# Substitutions in a minibinder against a bacterial phosphatase-domain protein

The target was a protein from Acidobacteriota containing a tyrosine-specific protein phosphatase domain. The site consisted mostly of loops, with a mixture of aromatic, aliphatic and charged side chains.

Target sequence: MDMTWITSRIAVGGGIWNEENMQELVRKGVTHIIDMQIEFDDRPLAEPHGVYVLYNPTDDDFQIKPPELFQRGVDFALEALSDDESKVYIHCAAGVHRAPMMTLAIMRVLGWSLEKAKDLIQTRRYVVDFADCYVESVERFMEIYERAQPETTR

Starting binder, 84 residues: MSEEERRLAKARAIFYATVGIRLFAYLKRRGPEGAREAAEEFLEEEFEEFIRDNPGIDAEEFRRELGKWFDDFFEAFKRWLERQ

Here is the predicted structure of the unmutated complex.
Amino acid sequence: MDMTWITSRIAVGGGIWNEENMQELVRKGVTHIIDMQIEFDDRPLAEPHGVYVLYNPTDDDFQIKPPELFQRGVDFALEALSDDESKVYIHCAAGVHRAPMMTLAIMRVLGWSLEKAKDLIQTRRYVVDFADCYVESVERFMEIYERAQPETTR
Amino acid sequence: MSEEERRLAKARAIFYATVGIRLFAYLKRRGPEGAREAAEEFLEEEFEEFIRDNPGIDAEEFRRELGKWFDDFFEAFKRWLERQ
Repeated sequence: MDMTWITSRIAVGGGIWNEENMQELVRKGVTHIIDMQIEFDDRPLAEPHGVYVLYNPTDDDFQIKPPELFQRGVDFALEALSDDESKVYIHCAAGVHRAPMMTLAIMRVLGWSLEKAKDLIQTRRYVVDFADCYVESVERFMEIYERAQPETTR
Repeated sequence: MSEEERRLAKARAIFYATVGIRLFAYLKRRGPEGAREAAEEFLEEEFEEFIRDNPGIDAEEFRRELGKWFDDFFEAFKRWLERQ
């Protein structure tokens, strides 16, 4: 299974291709999945295992992504992480572009600076390739997100 | 792991990311008749170009890895078709 832990509770990786992959995720304690793929959908494979899935598809077309994409992923991840036993797997097909982009947004919302979040993700998962437009998409979302927050909610 | 090994590993990962999306789009447009053979041909052309562009990659090892990846990919595509 192509999976990398970024923190003790957040992992990034590639596709969940078969039952063996799903069983490995469950054995590693994954309770929540954010599926960023437009091409495939984890939900049929995940359903028998009692793992929660957010289907949050986007193309890997190197275009600016709408803030709503990040808001869905952030809301799901924050709800999951409110339970100390939960662990979140964010993935696309290869874990190179789309999943790191979504993970960046989640880490930003959790209080990481842009530089520190990018550095940790890239160091832990060296195959990650942060496209400039995807990073810009995350930062545009963060401007909207921060404006919507009450005074100091982090 | 050396800097060169990291660079080659990243190149392979990018291959899966970019070629996977294009292969899915191709098969979706083309339809299911003869899809496996068409997909194999598409992938062979992409593989040959990739190896030419990345001479440090062990072609035989990557071809084996790609074959396993493709078997999984194509089973997922068939499941996607069943739900359309």

The binder met the target through its first and third helices. Each mutant was made from, and compared with, the working design, meaning the best binder up to that point. All structures and outcomes here were computed predictions, not measurements.

## R79Y/R83Y

In binder helix 3, Arg79 hydrogen-bonded to the backbone of target Trp17, and Arg83 lay against target Pro44. Replacing both with tyrosine was predicted to destabilize the complex. Both rings contacted Pro44, but the hydrogen bond was gone, a plausible source of the loss.

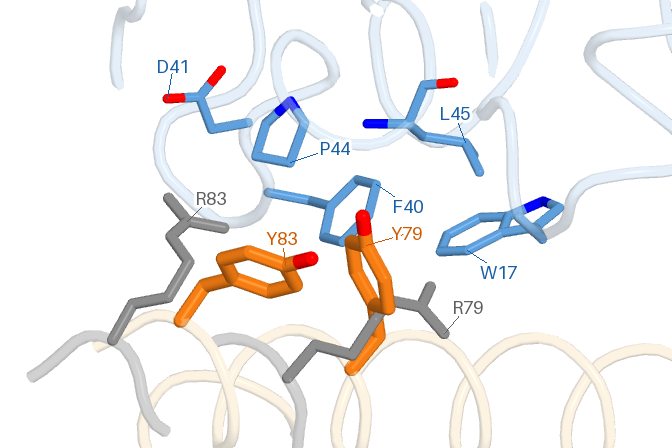
R79Y/R83Y near target Trp17, Phe40 and Pro44, with old side chains gray, new ones orange and target residues blue. Throughout, dashed lines are the polar contacts of just the one model drawn; the text goes by what most predictions agree on, which may be fewer bonds.

## R6F/A17P

In helix 1, Arg6 rested on target Tyr126, while Ala17 grazed target Asp60, Ala94, Val96 and His97. With phenylalanine and proline in their places, the modelled interaction got much weaker. No reliable pose emerged. Proline may have distorted the helix, though its effect was not isolated.

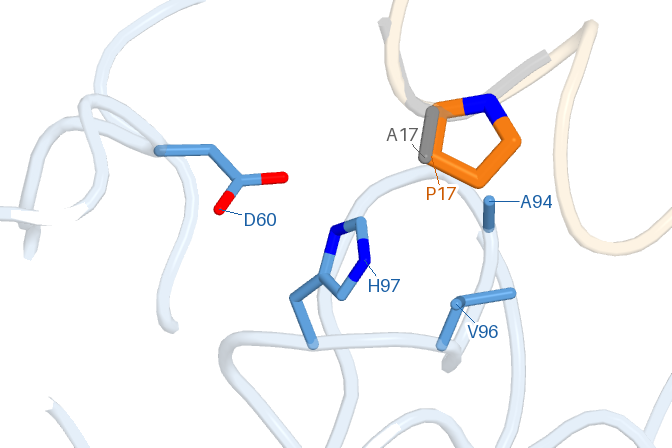
A17P laid onto the earlier design's pose, beside target Asp60, Ala94, Val96 and His97.

## A9D/F24L

Binder Ala9 touched target Tyr126, and Phe24, further along helix 1, covered target Glu39 and Phe40. This pair of substitutions was predicted to be harmful. Asp9 added a hydrogen bond to Tyr126, but Leu24 retained only Glu39. Losing the contact between aromatic rings may have outweighed the new bond.

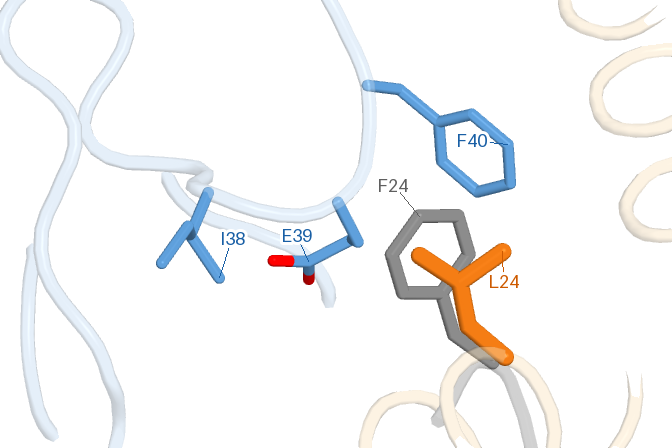
F24L beside target Ile38, Glu39 and Phe40.

## F24W

Here the phenylalanine against target Glu39 and Phe40 became tryptophan. The substitution was predicted to destabilize the complex severely. The binder could not be placed with confidence, perhaps because the larger ring did not fit.

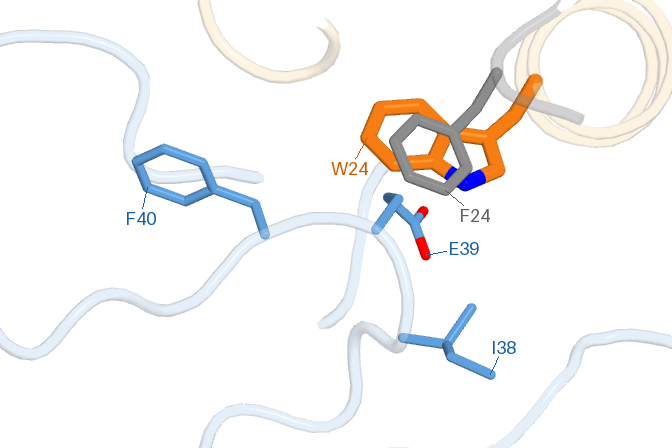
F24W beside target Ile38, Glu39 and Phe40.

## T18I

Thr18, in helix 1, had no consistent contact with the target. The modelled interaction got stronger with isoleucine, and this mutant became the working design. Ile18 reached target Phe62, suggesting that a larger, wholly nonpolar side chain suited the neighbouring ring.

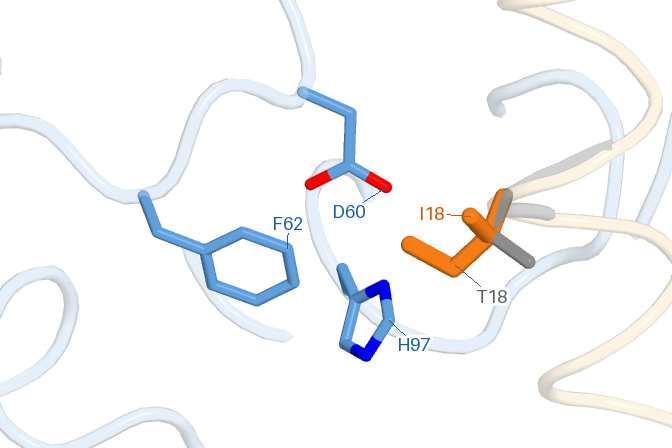
T18I near target Asp60, Phe62 and His97.

## A9E

Binder Ala9, against target Tyr126, was changed to glutamate. This was predicted to be harmless but no real help, and it was not kept. Glu9 preserved the packing and hydrogen-bonded to Tyr126, while binder Ile18 lost its contact with target Phe62; the two effects may have cancelled.

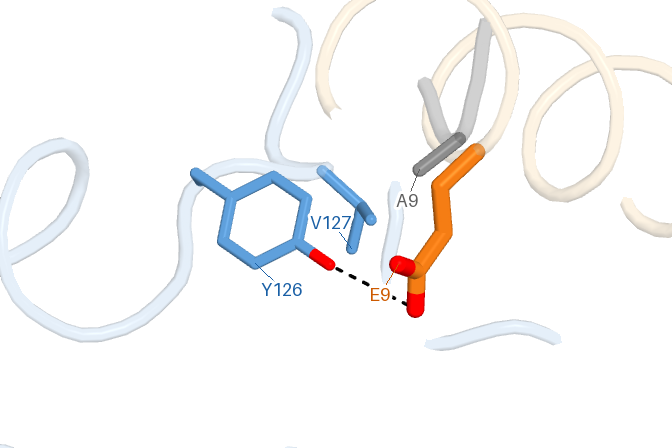
A9E beside target Tyr126 and Val127.

## A13L/I21H

In helix 1, Ala13 sat against target Val127, and Ile21 against target Ile38, Asp59 and Asp60. Leucine and histidine together were predicted to be very harmful. There was no trustworthy pose to inspect, although crowding at either position was conceivable.

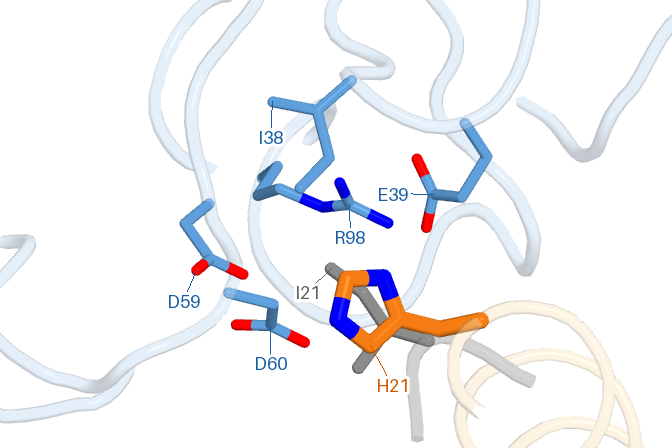
I21H among target Ile38, Glu39, Asp59, Asp60 and Arg98.

## F24L/A76L

Binder Phe24 contacted target Glu39 and Phe40, while Ala76, in helix 3, nestled against target Trp17 and Phe40. Making both leucine greatly weakened the modelled interaction and left the pose uncertain. Leu76 may have been too bulky for the aromatic patch, compounding the removal of the Phe24 ring.

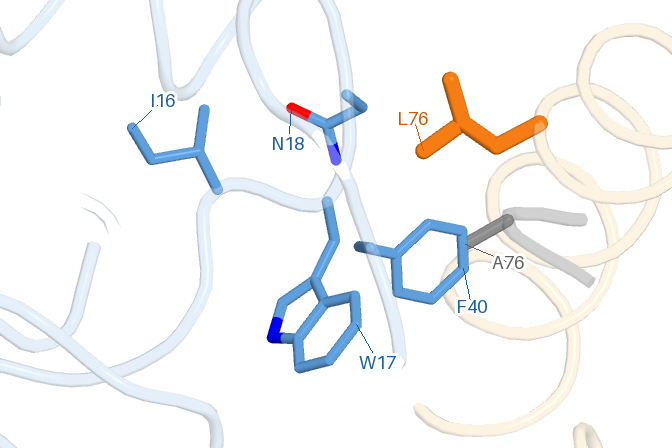
A76L near target Trp17, Asn18 and Phe40.

## I18Q/F24L

This mutant altered binder Ile18, which leaned on target Phe62, and Phe24, which spanned target Glu39 and Phe40. It was predicted to destabilize the complex markedly. Gln18 only brushed Phe62, Leu24 lost Phe40, and binder Ile21 came away from target Ile38. The combined loss of hydrophobic packing was the likely cause.

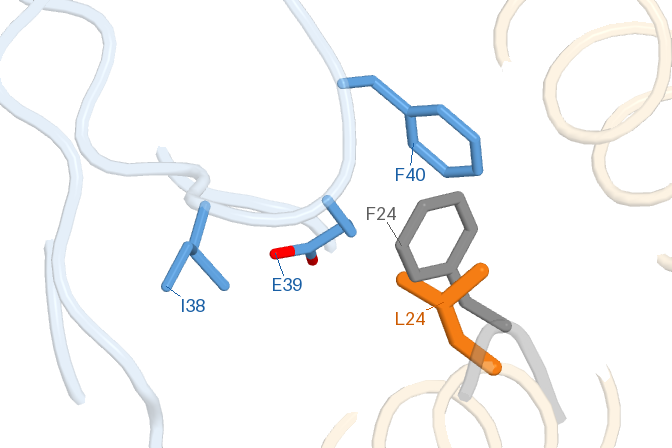
F24L with target Ile38, Glu39 and Phe40.

## I21V

Binder Ile21 lay against target Ile38, Asp59 and Asp60. Shortening it to valine was predicted to be harmful. Val21 made only glancing contacts with those residues and target Glu39 and Arg98, so the extra carbon apparently supplied useful packing in this background.

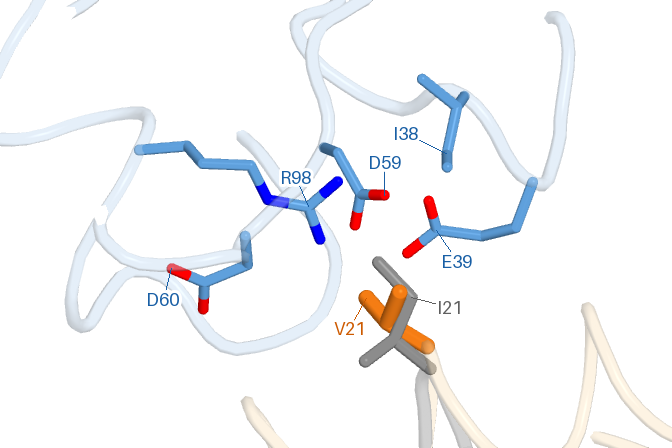
I21V among target Ile38, Glu39, Asp59, Asp60 and Arg98.

## I18A/F73V

Binder Ile18 touched target Phe62, and Phe73, in helix 3, bridged target Trp17 and Phe40. When both were trimmed, the modelled interaction got weaker. Ala18 had no persistent contact, and Val73 kept only Trp17. Binder Phe24 gained Trp17 and binder Lys28 hydrogen-bonded to the backbone of target Glu39, but these seemingly did not make up for the lost packing.

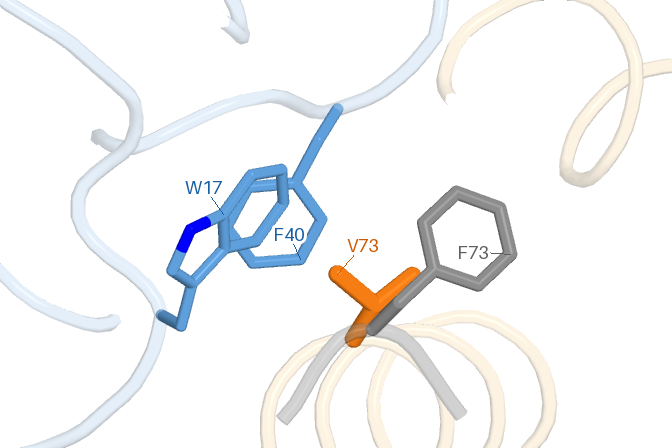
F73V beside target Trp17 and Phe40.

## R6E

This substitution reversed the charge of binder Arg6, which lay on target Tyr126. It was predicted to be highly harmful. The binder adopted a different pose, with no lasting target contact for Glu6. The arginine's long side chain or its positive charge may have helped to position helix 1.

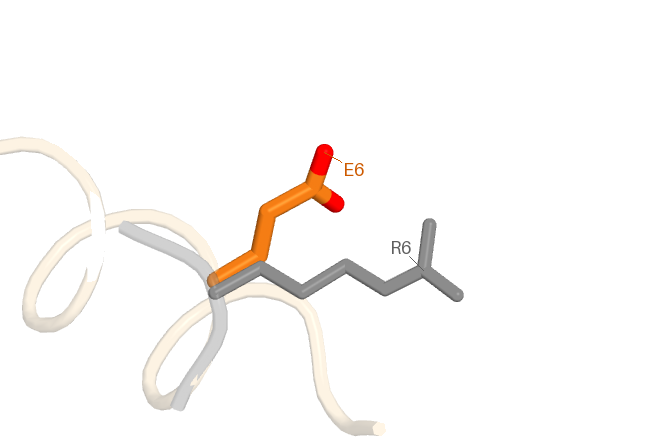
R6E, with the old binder laid onto the new pose and no target residue close enough to draw.

## G20S/G56E

Neither Gly20, in helix 1, nor Gly56, in a binder loop, touched the target consistently. Serine and glutamate there were predicted to stabilize the complex, and both joined the working design. Ser20 skimmed target Glu39 and Ala93, Glu56 made no regular contact, and binder Ile18 lost its packing against target Phe62. These contacts did not explain the gain; replacing a flexible glycine may have steadied the helix.

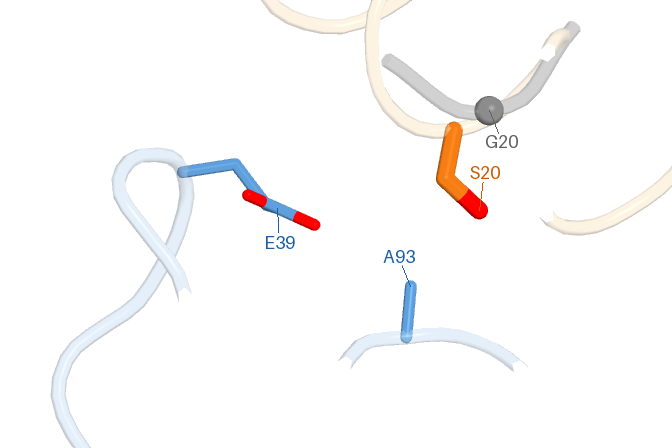
G20S near target Glu39 and Ala93.

## I21V/E45R

Binder Ile21 now contacted target Ile38, Asp60 and Arg98, whereas Glu45, in helix 2, had no stable target partner. With valine and arginine the modelled interaction got stronger, and both were carried forward. Val21 only grazed target Glu39, Asp59, Asp60 and Arg98, and Arg45 found no partner either, so contacts offered no explanation. Since I21V alone had been predicted to be harmful, either Arg45 helped indirectly, perhaps through charge, or valine suited the newer background.

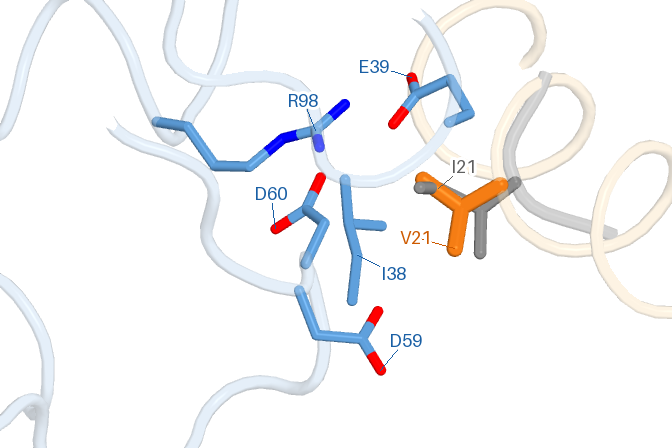
I21V with target Ile38, Glu39, Asp59, Asp60 and Arg98.

## F73L

Binder Phe73 engaged both Trp17 and Phe40 of the target. Leucine was predicted to destabilize the complex greatly. It scarcely reached Trp17, and target Asp129 lost both its salt bridge to binder Lys10 and its packing with binder Ile14. The ring probably helped to seat the whole binder.

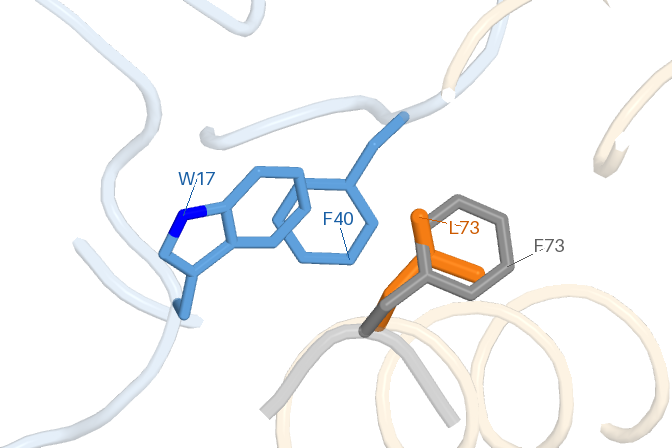
F73L beside target Trp17 and Phe40.

## R6W/F77H

Binder Arg6 rested on target Tyr126, and Phe77, in helix 3, lightly touched target Phe40. The modelled interaction became far weaker with tryptophan and histidine, and no dependable pose remained. Removing the arginine or putting a more polar ring at position 77 could each have contributed.

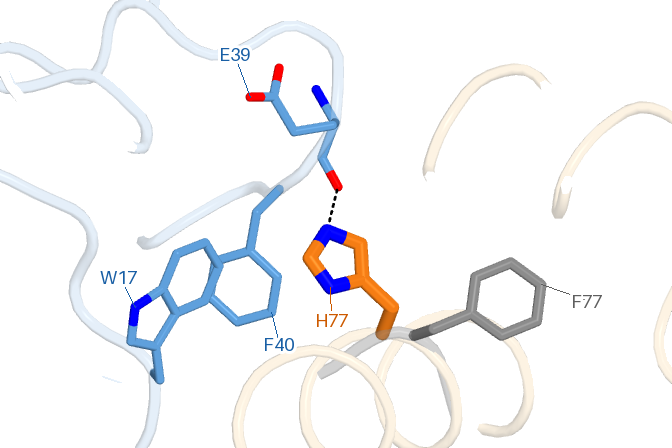
F77H near target Trp17, Glu39 and Phe40.

## I14M/A76D

Binder Ile14 lay against target Asp129, and Ala76 against target Trp17 and Phe40. This mutant was predicted to be very harmful. The pose changed, bringing Met14 onto target Trp17 and Glu39 and leaving Asp76 without a consistent contact. The cost of burying a carboxylate against aromatic rings may have driven the rearrangement.

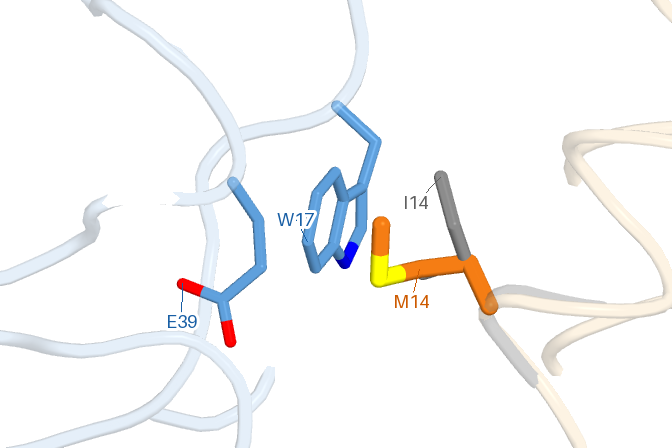
I14M near target Trp17 and Glu39, with the old binder laid onto the new pose.

## A17I/R83I

Binder Ala17 just reached target Asp60, Ala94, Val96 and His97, while Arg83 contacted target Pro44. Isoleucine at both positions was predicted to destabilize the complex severely. The binder's placement became unreliable. A branched side chain at position 17 may have collided with the target loops, though R83I could also have mattered.

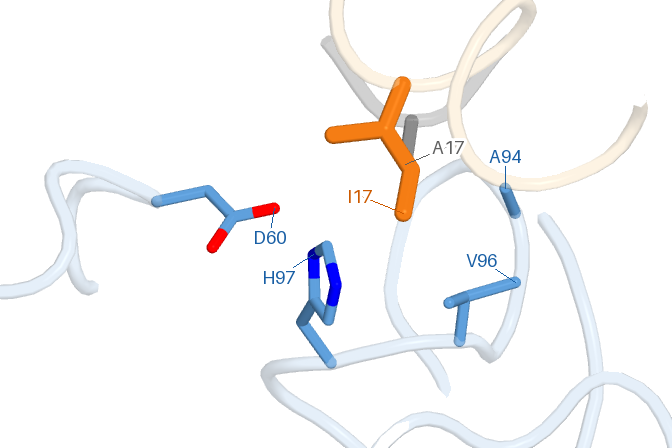
A17I among target Asp60, Ala94, Val96 and His97.

## I14R/F24K

Positive charges replaced binder Ile14, next to target Asp129, and Phe24, next to target Glu39 and Phe40. The modelled interaction got weaker. Lys24 kept both neighbours and hydrogen-bonded to the Glu39 backbone, but Arg14 merely brushed target Val96, His97 and Asp129. Binder Lys10 lost its packing and salt bridge with Asp129 and its hydrogen bond to the backbone of target Val128, possibly because the nearby arginine repelled it.

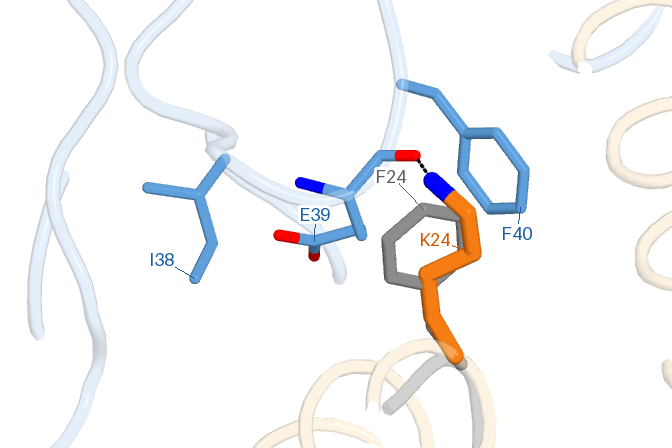
F24K beside target Ile38, Glu39 and Phe40.

## The final design: T18I/G20S/I21V/E45R/G56E

The best design overall had this sequence: MSEEERRLAKARAIFYAIVSVRLFAYLKRRGPEGAREAAEEFLEREFEEFIRDNPEIDAEEFRRELGKWFDDFFEAFKRWLERQ

Its modelled interaction was far stronger than that of the starting binder, and its interface was confidently predicted. Binder Ile14 contacted target Asp129, Ile18 again lay against target Phe62, and Ser20 hydrogen-bonded to target Glu39.

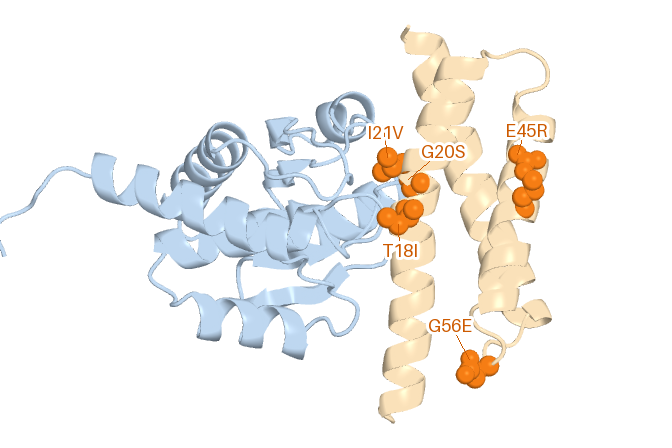
The final complex, with the target pale blue, the binder pale orange and side chains that differ from the start as orange spheres.

## What this target wanted from a binder

The predictions favored close, nonpolar packing around target Trp17 and Phe40, supplied by binder Phe24, Phe73 and the small Ala76. Single substitutions gave the clearest evidence: leucine could not replace Phe73, nor tryptophan Phe24.

Along helix 1, they favored arginine at position 6 against target Tyr126, and a lysine at 10 paired with target Asp129, although that lysine was never itself substituted. Hydrophobic Ile18 suited target Phe62, and the small, polar Ser20 fitted beside target Glu39. Ser20, Val21, Arg45 and Glu56 entered in pairs, so their individual contributions remained unknown.

The predictions argued against glutamate at binder position 6. More tentatively, because the evidence came from double mutants, they also disfavored bulk at 13, 17 or 76, proline at 17, a negative charge at 76, and loss of the hydrogen bond from Arg79 to the target backbone. An added hydrogen bond was not enough to improve predicted binding when established contacts were lost elsewhere.